The target is an AsnC family transcriptional regulator, or possibly one domain of it: MVETVDHLHLVDVAILNALQEDGRMVYADLARHAGMSDSACLRRVKQLEAKGIIERYGAFVDQKAVGLPLNVFLTVTLTSQAEHALREFEADIASVAEVMECFLMTGTADYLIRLVARDVDDLESLHARKLTRLKHVARVTSSIAMRQVVKRSRLPLRP

The starting design was a 75-residue minibinder: GFEEVLRFFFRFLKRLEERGELPELLVTIERDPERYIFRIRLGDRVIEAEFDRDDSPEKAERLADEFERRVEEAL

Predicted structure:
Amino acid sequence: MVETVDHLHLVDVAILNALQEDGRMVYADLARHAGMSDSACLRRVKQLEAKGIIERYGAFVDQKAVGLPLNVFLTVTLTSQAEHALREFEADIASVAEVMECFLMTGTADYLIRLVARDVDDLESLHARKLTRLKHVARVTSSIAMRQVVKRSRLPLRP
Amino acid sequence: GFEEVLRFFFRFLKRLEERGELPELLVTIERDPERYIFRIRLGDRVIEAEFDRDDSPEKAERLADEFERRVEEAL
């Protein structure tokens, strides 16, 4: 059972907002931000972790800085919406390391996918070698993103 | 074949990338078993080329050259 937003107190929102901005914040500073004692804050953070509300900690990495500046969006239409066709396509797409996100869209078996790529040569290789091998594909539309207008990692929590 | 069509298109994209033009263009590649459609949008202008699977290499090259010319004119 997933705990609902109804049980997310003001102090939880303060903790989560602070950690979403600085996941390396020491407990003393976090407790001060949340208006709690150090021990109460530590306990509450551990509860949020145990409940899976804090999913994991990680670094955010700049795509341009690491040489993967291209974002490419695919929309995919399959030849069949049979369950085996969905599973086989999804297994194929899961094996493509450049795929960052893949969503089965509501109302149809169409997928929306975000890929990252190094450059135009890399993108050519992806199209020629990997995307052509996806099973059950009726149509792929590939769009190179011009500019990332908003990049936001912090979930907008309400008190 | 489709590999030749992809080579023509991506060679052109690579030149645009090298010139710093690529970030200003909306580039779309549409594919089904019978054809490719390449589309570049710059502002209100849309330049498209359609390549059928059965197009001769000579026809594909002419279509690619025309497509490139139209995009260069729009830039």

The site had two parts. On the target's helical side lay V120, D121, L123, E124 and H127, with D119 in a loop just before them. Beside these were V72 and a strand running from A138 to I144, followed by M146. The binder laid its first helix against the helical side and paired its first strand with the target's strand.

All structures and binding outcomes described here were computed, and none was measured. Each step altered the template, meaning the best design up to that point.

Step 1 was K to R at position 14, in the binder's helix, where the lysine formed a salt bridge with target D121. Predicted affinity was essentially unchanged. Arginine kept that bridge and also reached target E124, while binder L6 settled against target H127, but the extra contacts brought no evident benefit and K14 stayed.

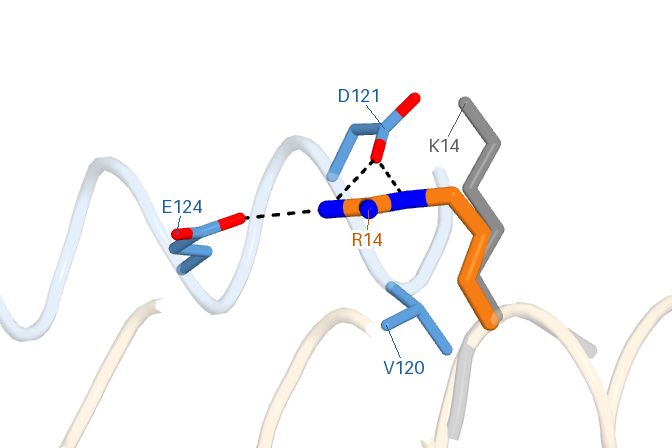
K to R at position 14 beside target V120, D121 and E124, with the old side chain gray, the new one orange and target residues blue. These views use one predicted model apiece and draw its polar contacts as dashes; the text counts only contacts that most of the models share.

Step 2 made the substitution E to Q at position 24, a loop residue that only grazed target M146. Computed binding held steady. Glutamine was just as peripheral, so the charge here probably mattered little, and the template was kept.

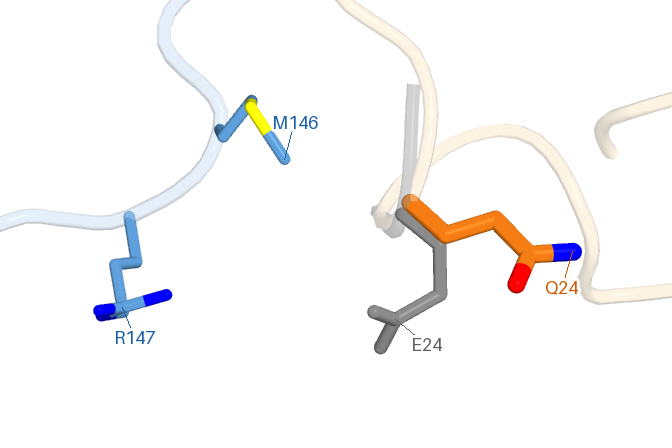
E to Q at position 24, with target M146 and R147.

Step 3 combined F to E at position 10, R to Q at position 31 and P to I at position 33. F10 had rested on target L123, E124 and H127, R31 had made a backbone hydrogen bond with target V140, and P33 had brushed target A138. The combination was predicted to diminish binding greatly and was discarded. No reliable pose emerged, and no single substitution could be blamed, although a carboxylate seems a poor replacement for a packed aromatic ring.

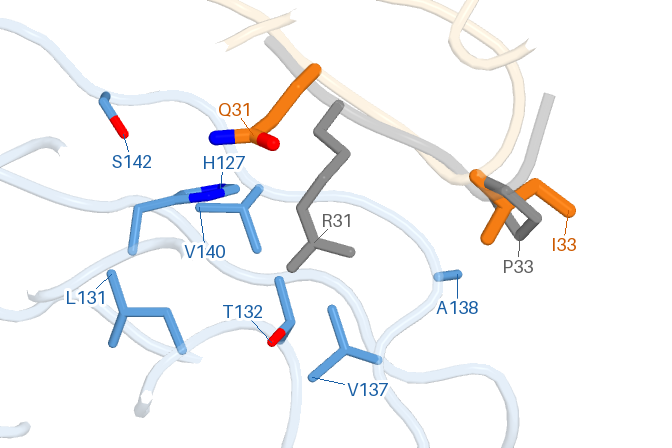
R to Q at position 31 and P to I at position 33, with target residues including H127, A138 and V140.

Step 4 was E to A at position 30, a strand residue lying against target R139. Predicted affinity stayed about level. Alanine touched target T141 instead, suggesting that the contact with R139 was dispensable in this design. E30 was retained.

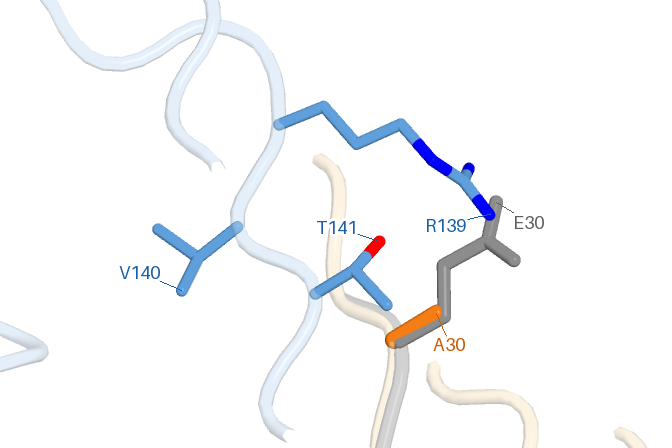
E to A at position 30, with target R139, V140 and T141.

Step 5 brought F to N at position 10, V to Y at position 27 and T to H at position 28. F10 was the ring on the target's helix, V27 packed on target I144 and shared a backbone hydrogen bond with it, and T28 lightly touched target T141 to S143. Computed binding went down steeply, and the variant was dropped. It had no dependable pose, perhaps because the helix and strand contacts were disturbed together.

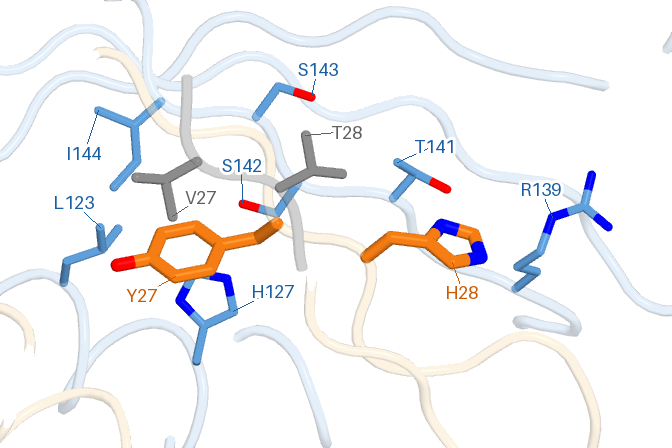
V to Y at position 27 and T to H at position 28, laid onto the earlier pose, with target T141 to I144 among the residues drawn.

Step 6 changed R to E at position 31, where the binder's contact was the backbone hydrogen bond to target V140. This was predicted to boost binding, and the variant became the template. Glutamate kept the backbone bond, packed on V140 and hydrogen-bonded to target H127. Binder E17 also gained contact with target D119, while F10 and I29 lost theirs with H127. A carboxylate is a good acceptor for a histidine NH, which plausibly explains the gain.

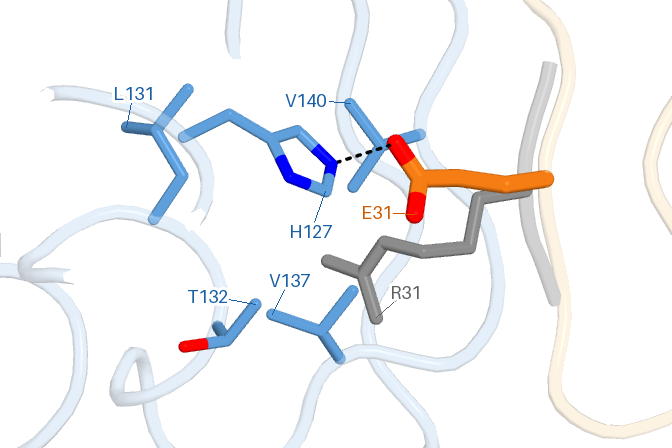
R to E at position 31, with target residues including H127 and V140.

Step 7 tried K to R at position 14 on the new template, where lysine still paired with target D121. There was no appreciable change in predicted affinity. Arginine bridged to target D121 and E124 and touched V120, yet either basic residue seemed to serve this acidic patch. K14 remained.

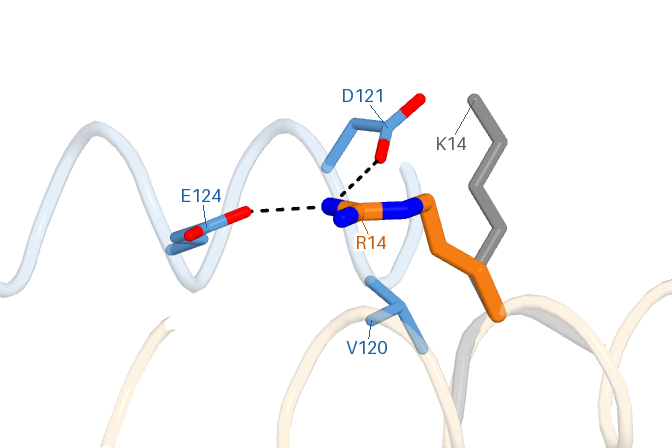
K to R at position 14, with target V120, D121 and E124.

Step 8 was E to R at position 18, a helix residue with no lasting contact with the target. Computed binding scarcely moved, and the template stood. Arginine found no partner either. Binder K14 picked up target V120 and a salt bridge to E124, again to no clear effect.

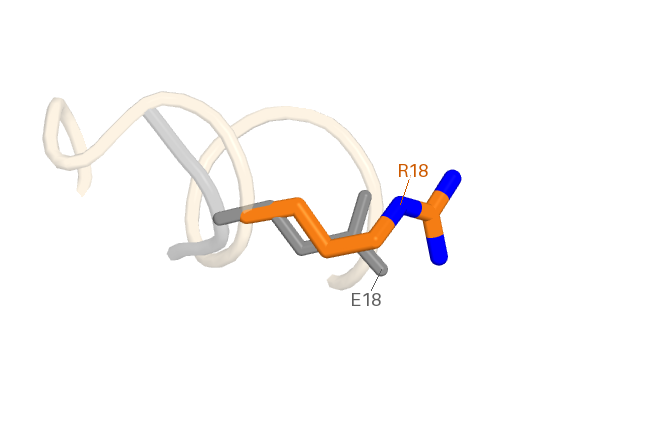
E to R at position 18, with no target residue close enough to draw.

Step 9 joined I to N at position 29, E to N at position 30 and D to F at position 32. I29 had made a backbone hydrogen bond with target S142, E30 by now had a salt bridge with target R139, and D32 lay against that same arginine. Predicted affinity was far lower, so none was kept. No trustworthy pose was found. Asparagine generally favors strands less than isoleucine does, so the pairing may have suffered, but the three effects could not be separated.

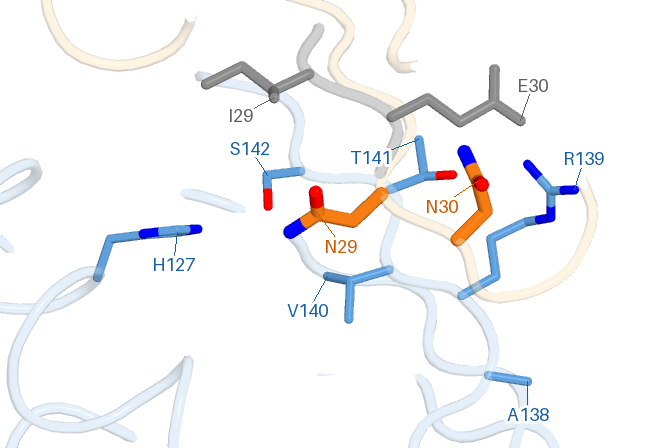
I to N at position 29 and E to N at position 30, laid onto the earlier pose, with target H127 and A138 to S142.

Step 10 substituted I to F at position 29, whose backbone bonded to target S142. Computed binding was much the same, and I29 stayed. The ring packed on target H127 and S142 with the backbone bond intact, while binder T28 traded a hydrogen bond to target S143 for simple packing. The position evidently had room for an aromatic group.

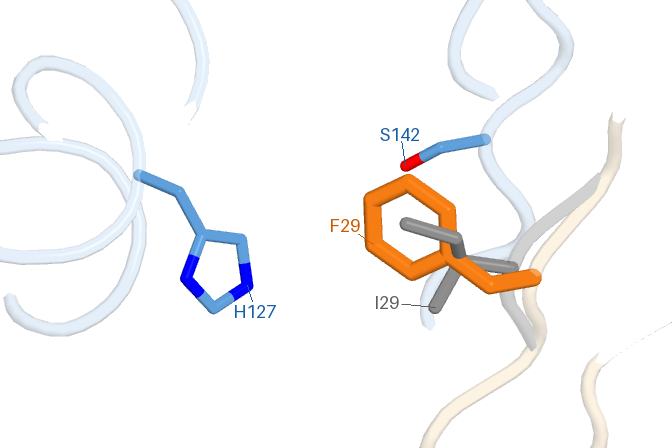
I to F at position 29, with target H127 and S142.

Step 11 was F to R at position 10, where the ring sat on target L123 and E124. The substitution was predicted to diminish binding sharply and was rejected. Arginine lay against target V120 and formed a salt bridge with D121, while binder L13 and K14 lost their hold on those residues. Binder F2 met target H127, and binder E3 came close to the like charge of target E124. Losing the hydrophobic ring apparently unseated the helix, and a new salt bridge did not compensate.

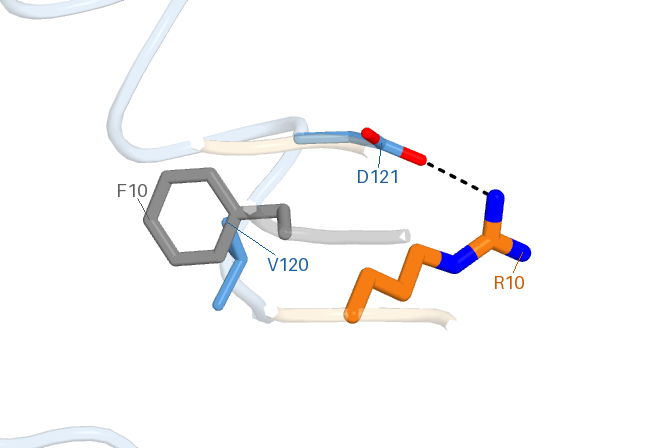
F to R at position 10, with the old binder laid onto the new pose, beside target V120 and D121.

Step 12 changed E to M at position 17. The glutamate had packed on target D119 and V120 and hydrogen-bonded to the V120 backbone. Computed binding went down, and E17 was kept. Methionine only skimmed target L70 and V120, and binder T28 lost its bond to target S143, although F10, L13 and K14 gained some packing. The glutamate probably accepted a bond from an exposed backbone NH near the start of the target's helix, a job methionine does poorly.

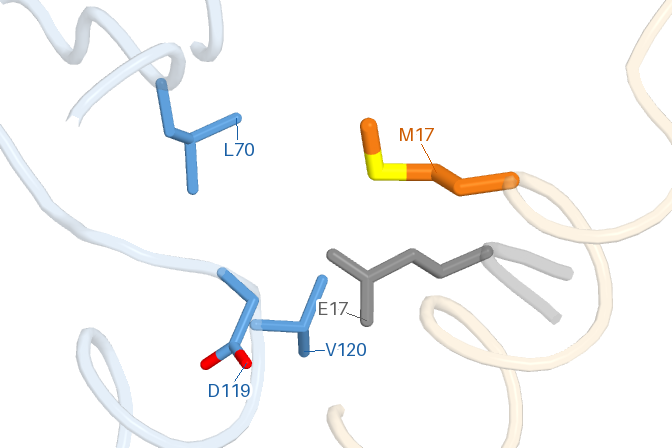
E to M at position 17, with target L70, D119 and V120.

Step 13 made three substitutions: E to P at position 3, L to M at position 6 and I to W at position 29. E3 had no steady contact, L6 was barely within reach of target H127, and I29 had its backbone bond to target S142. Predicted affinity was higher, and all three entered the template. P3 stayed clear of the target, M6 packed on H127, and W29 kept the backbone bond while packing on target S142 and I144. Binder F10 regained H127, and E31 stopped packing on target V140. Fuller hydrophobic packing is a reasonable explanation, though the credit belongs to the set.

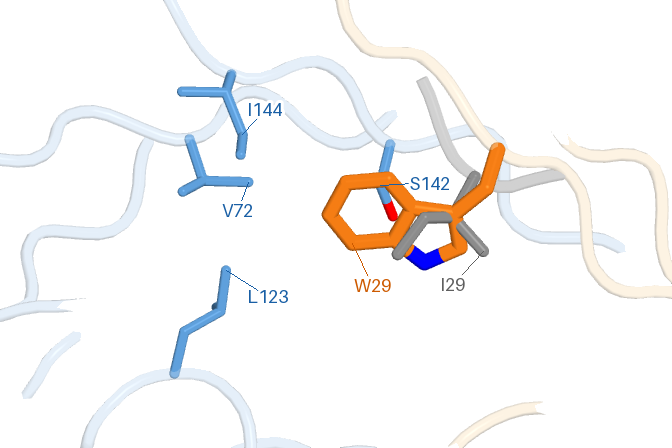
I to W at position 29, with target V72, L123, S142 and I144.

Step 14 was D to G at position 32, a loop residue resting on target R139. Computed binding went up, and G32 was carried forward. Glycine made only faint contact with target A138 and R139, so the contacts do not explain the gain. Its backbone freedom may have eased the turn following the strand.

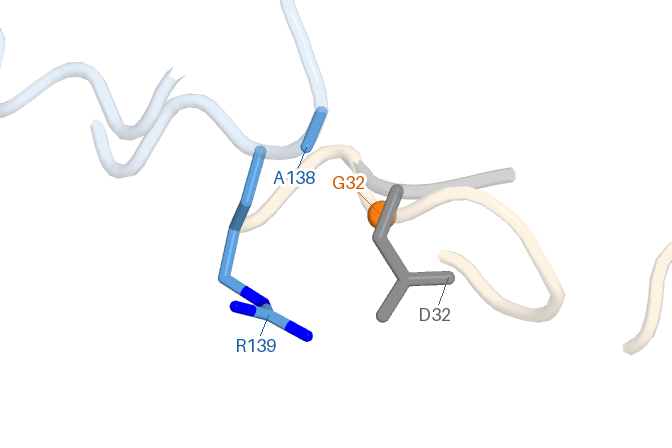
D to G at position 32, with target A138 and R139.

Step 15 tried E to K at position 17, where glutamate still touched target D119 and bonded to the V120 backbone. Predicted affinity was lower, and the template was unchanged. Lysine packed on V120 but lost both the hydrogen bond and the D119 contact. As with methionine, the likely shortcoming was the lack of a good acceptor, even though a positive charge might look attractive near an aspartate.

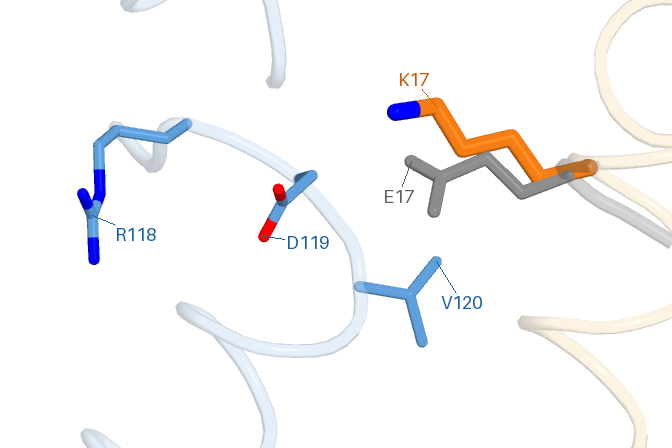
E to K at position 17, with target R118, D119 and V120.

Step 16 was F to E at position 10, this time alone, removing the ring from target L123, E124 and H127. Computed binding went down a long way, so F10 stayed. Glutamate bonded to the target's V120 backbone but sat near the like charge of D119. Binder M6 moved from target H127 to V120 and L123, F2 arrived at H127, and L13 and K14 lost their packing on V120 and D121. Since both charges had shifted the helix, the missing hydrophobic ring was probably the common cause.

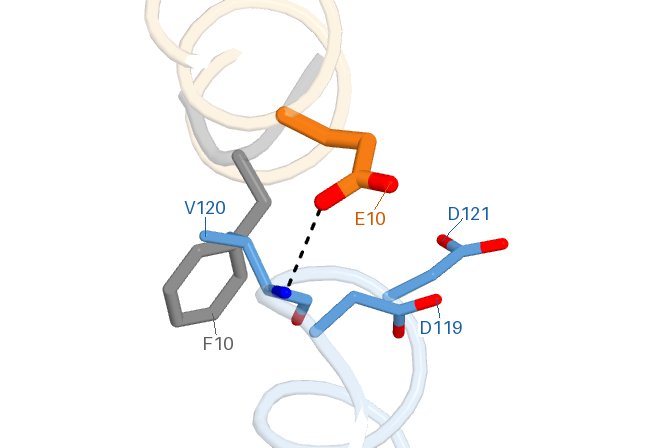
F to E at position 10, with the old binder laid onto the new pose, beside target D119, V120 and D121.

Step 17 combined L to Y at position 13, E to K at position 17 and P to S at position 33. L13 had packed on target V120, E17 had bonded to its backbone, and P33 had just reached target A138 and R139. Predicted affinity was much lower, and the variant was set aside. It gave no credible pose. The drop exceeded that for K17 alone, so the other substitutions probably contributed, perhaps through tyrosine crowding V120.

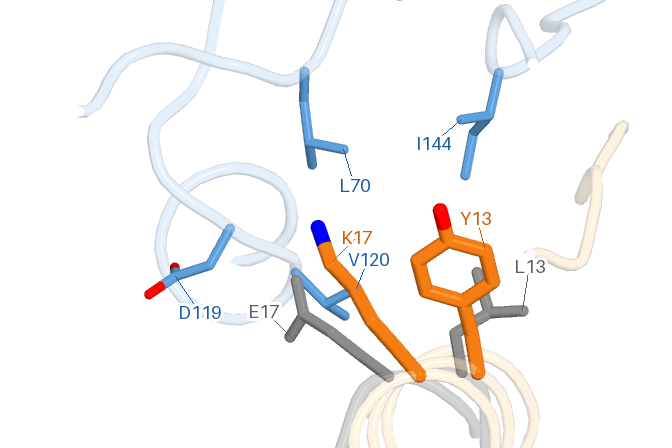
E to K at position 17 and L to Y at position 13, laid onto the earlier pose, with target L70, D119, V120 and I144.

Step 18 was W to S at position 29, where tryptophan packed on target S142 and I144. This was predicted to diminish binding, and W29 was retained. Serine preserved the backbone bond to S142 but lost the packing, and binder T28 lost its hydrogen bond to target S143. Together with the similar showing of isoleucine and phenylalanine, this suggested a need for hydrophobic bulk, without proving tryptophan the best source of it.

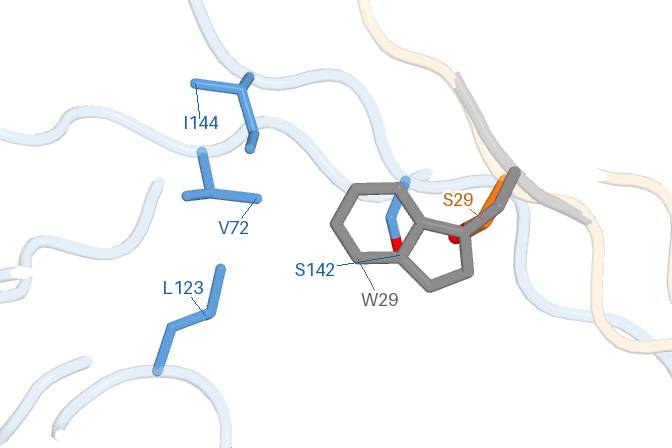
W to S at position 29, with target V72, L123, S142 and I144.

The best design overall was the template from step 14, carrying P3, M6, W29, E31 and G32. Its predicted affinity was far higher than that of the start, and its interface was modelled with confidence.

Its sequence was: GFPEVMRFFFRFLKRLEERGELPELLVTWEEGPERYIFRIRLGDRVIEAEFDRDDSPEKAERLADEFERRVEEAL

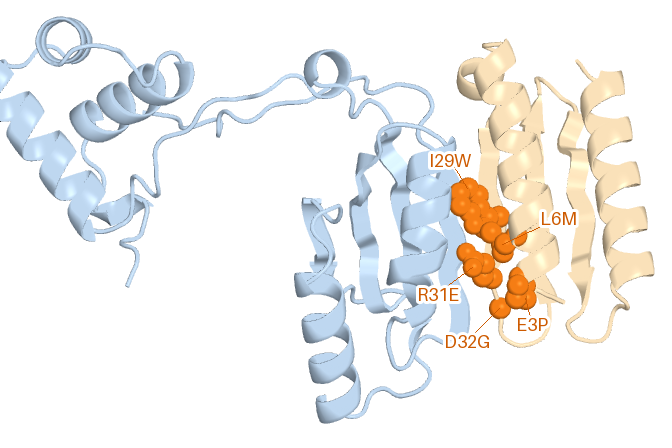
The whole final complex, with the target pale blue, the binder pale orange and the side chains that differ from the start as orange spheres.

For this target, the predictions favor a binder helix with a large hydrophobic ring at position 10, set against target L123, E124 and H127, and an acceptor such as glutamate at position 17 for the target's V120 backbone. Around these, the final model placed binder M6 on H127, L13 on V120 and K14 at D121, where arginine served equally well. Along the strand, they favor keeping the backbone pairing of binder positions 27, 29 and 31 with target I144, S142 and V140, with a bulky hydrophobic residue at 29, glutamate at 31 to meet target H127, and glycine at 32. Binder positions 18, 24 and 30 tolerated the substitutions tried there singly. The things to avoid are a charge of either sign at position 10, loss of the acceptor at 17 and a small polar side chain at 29.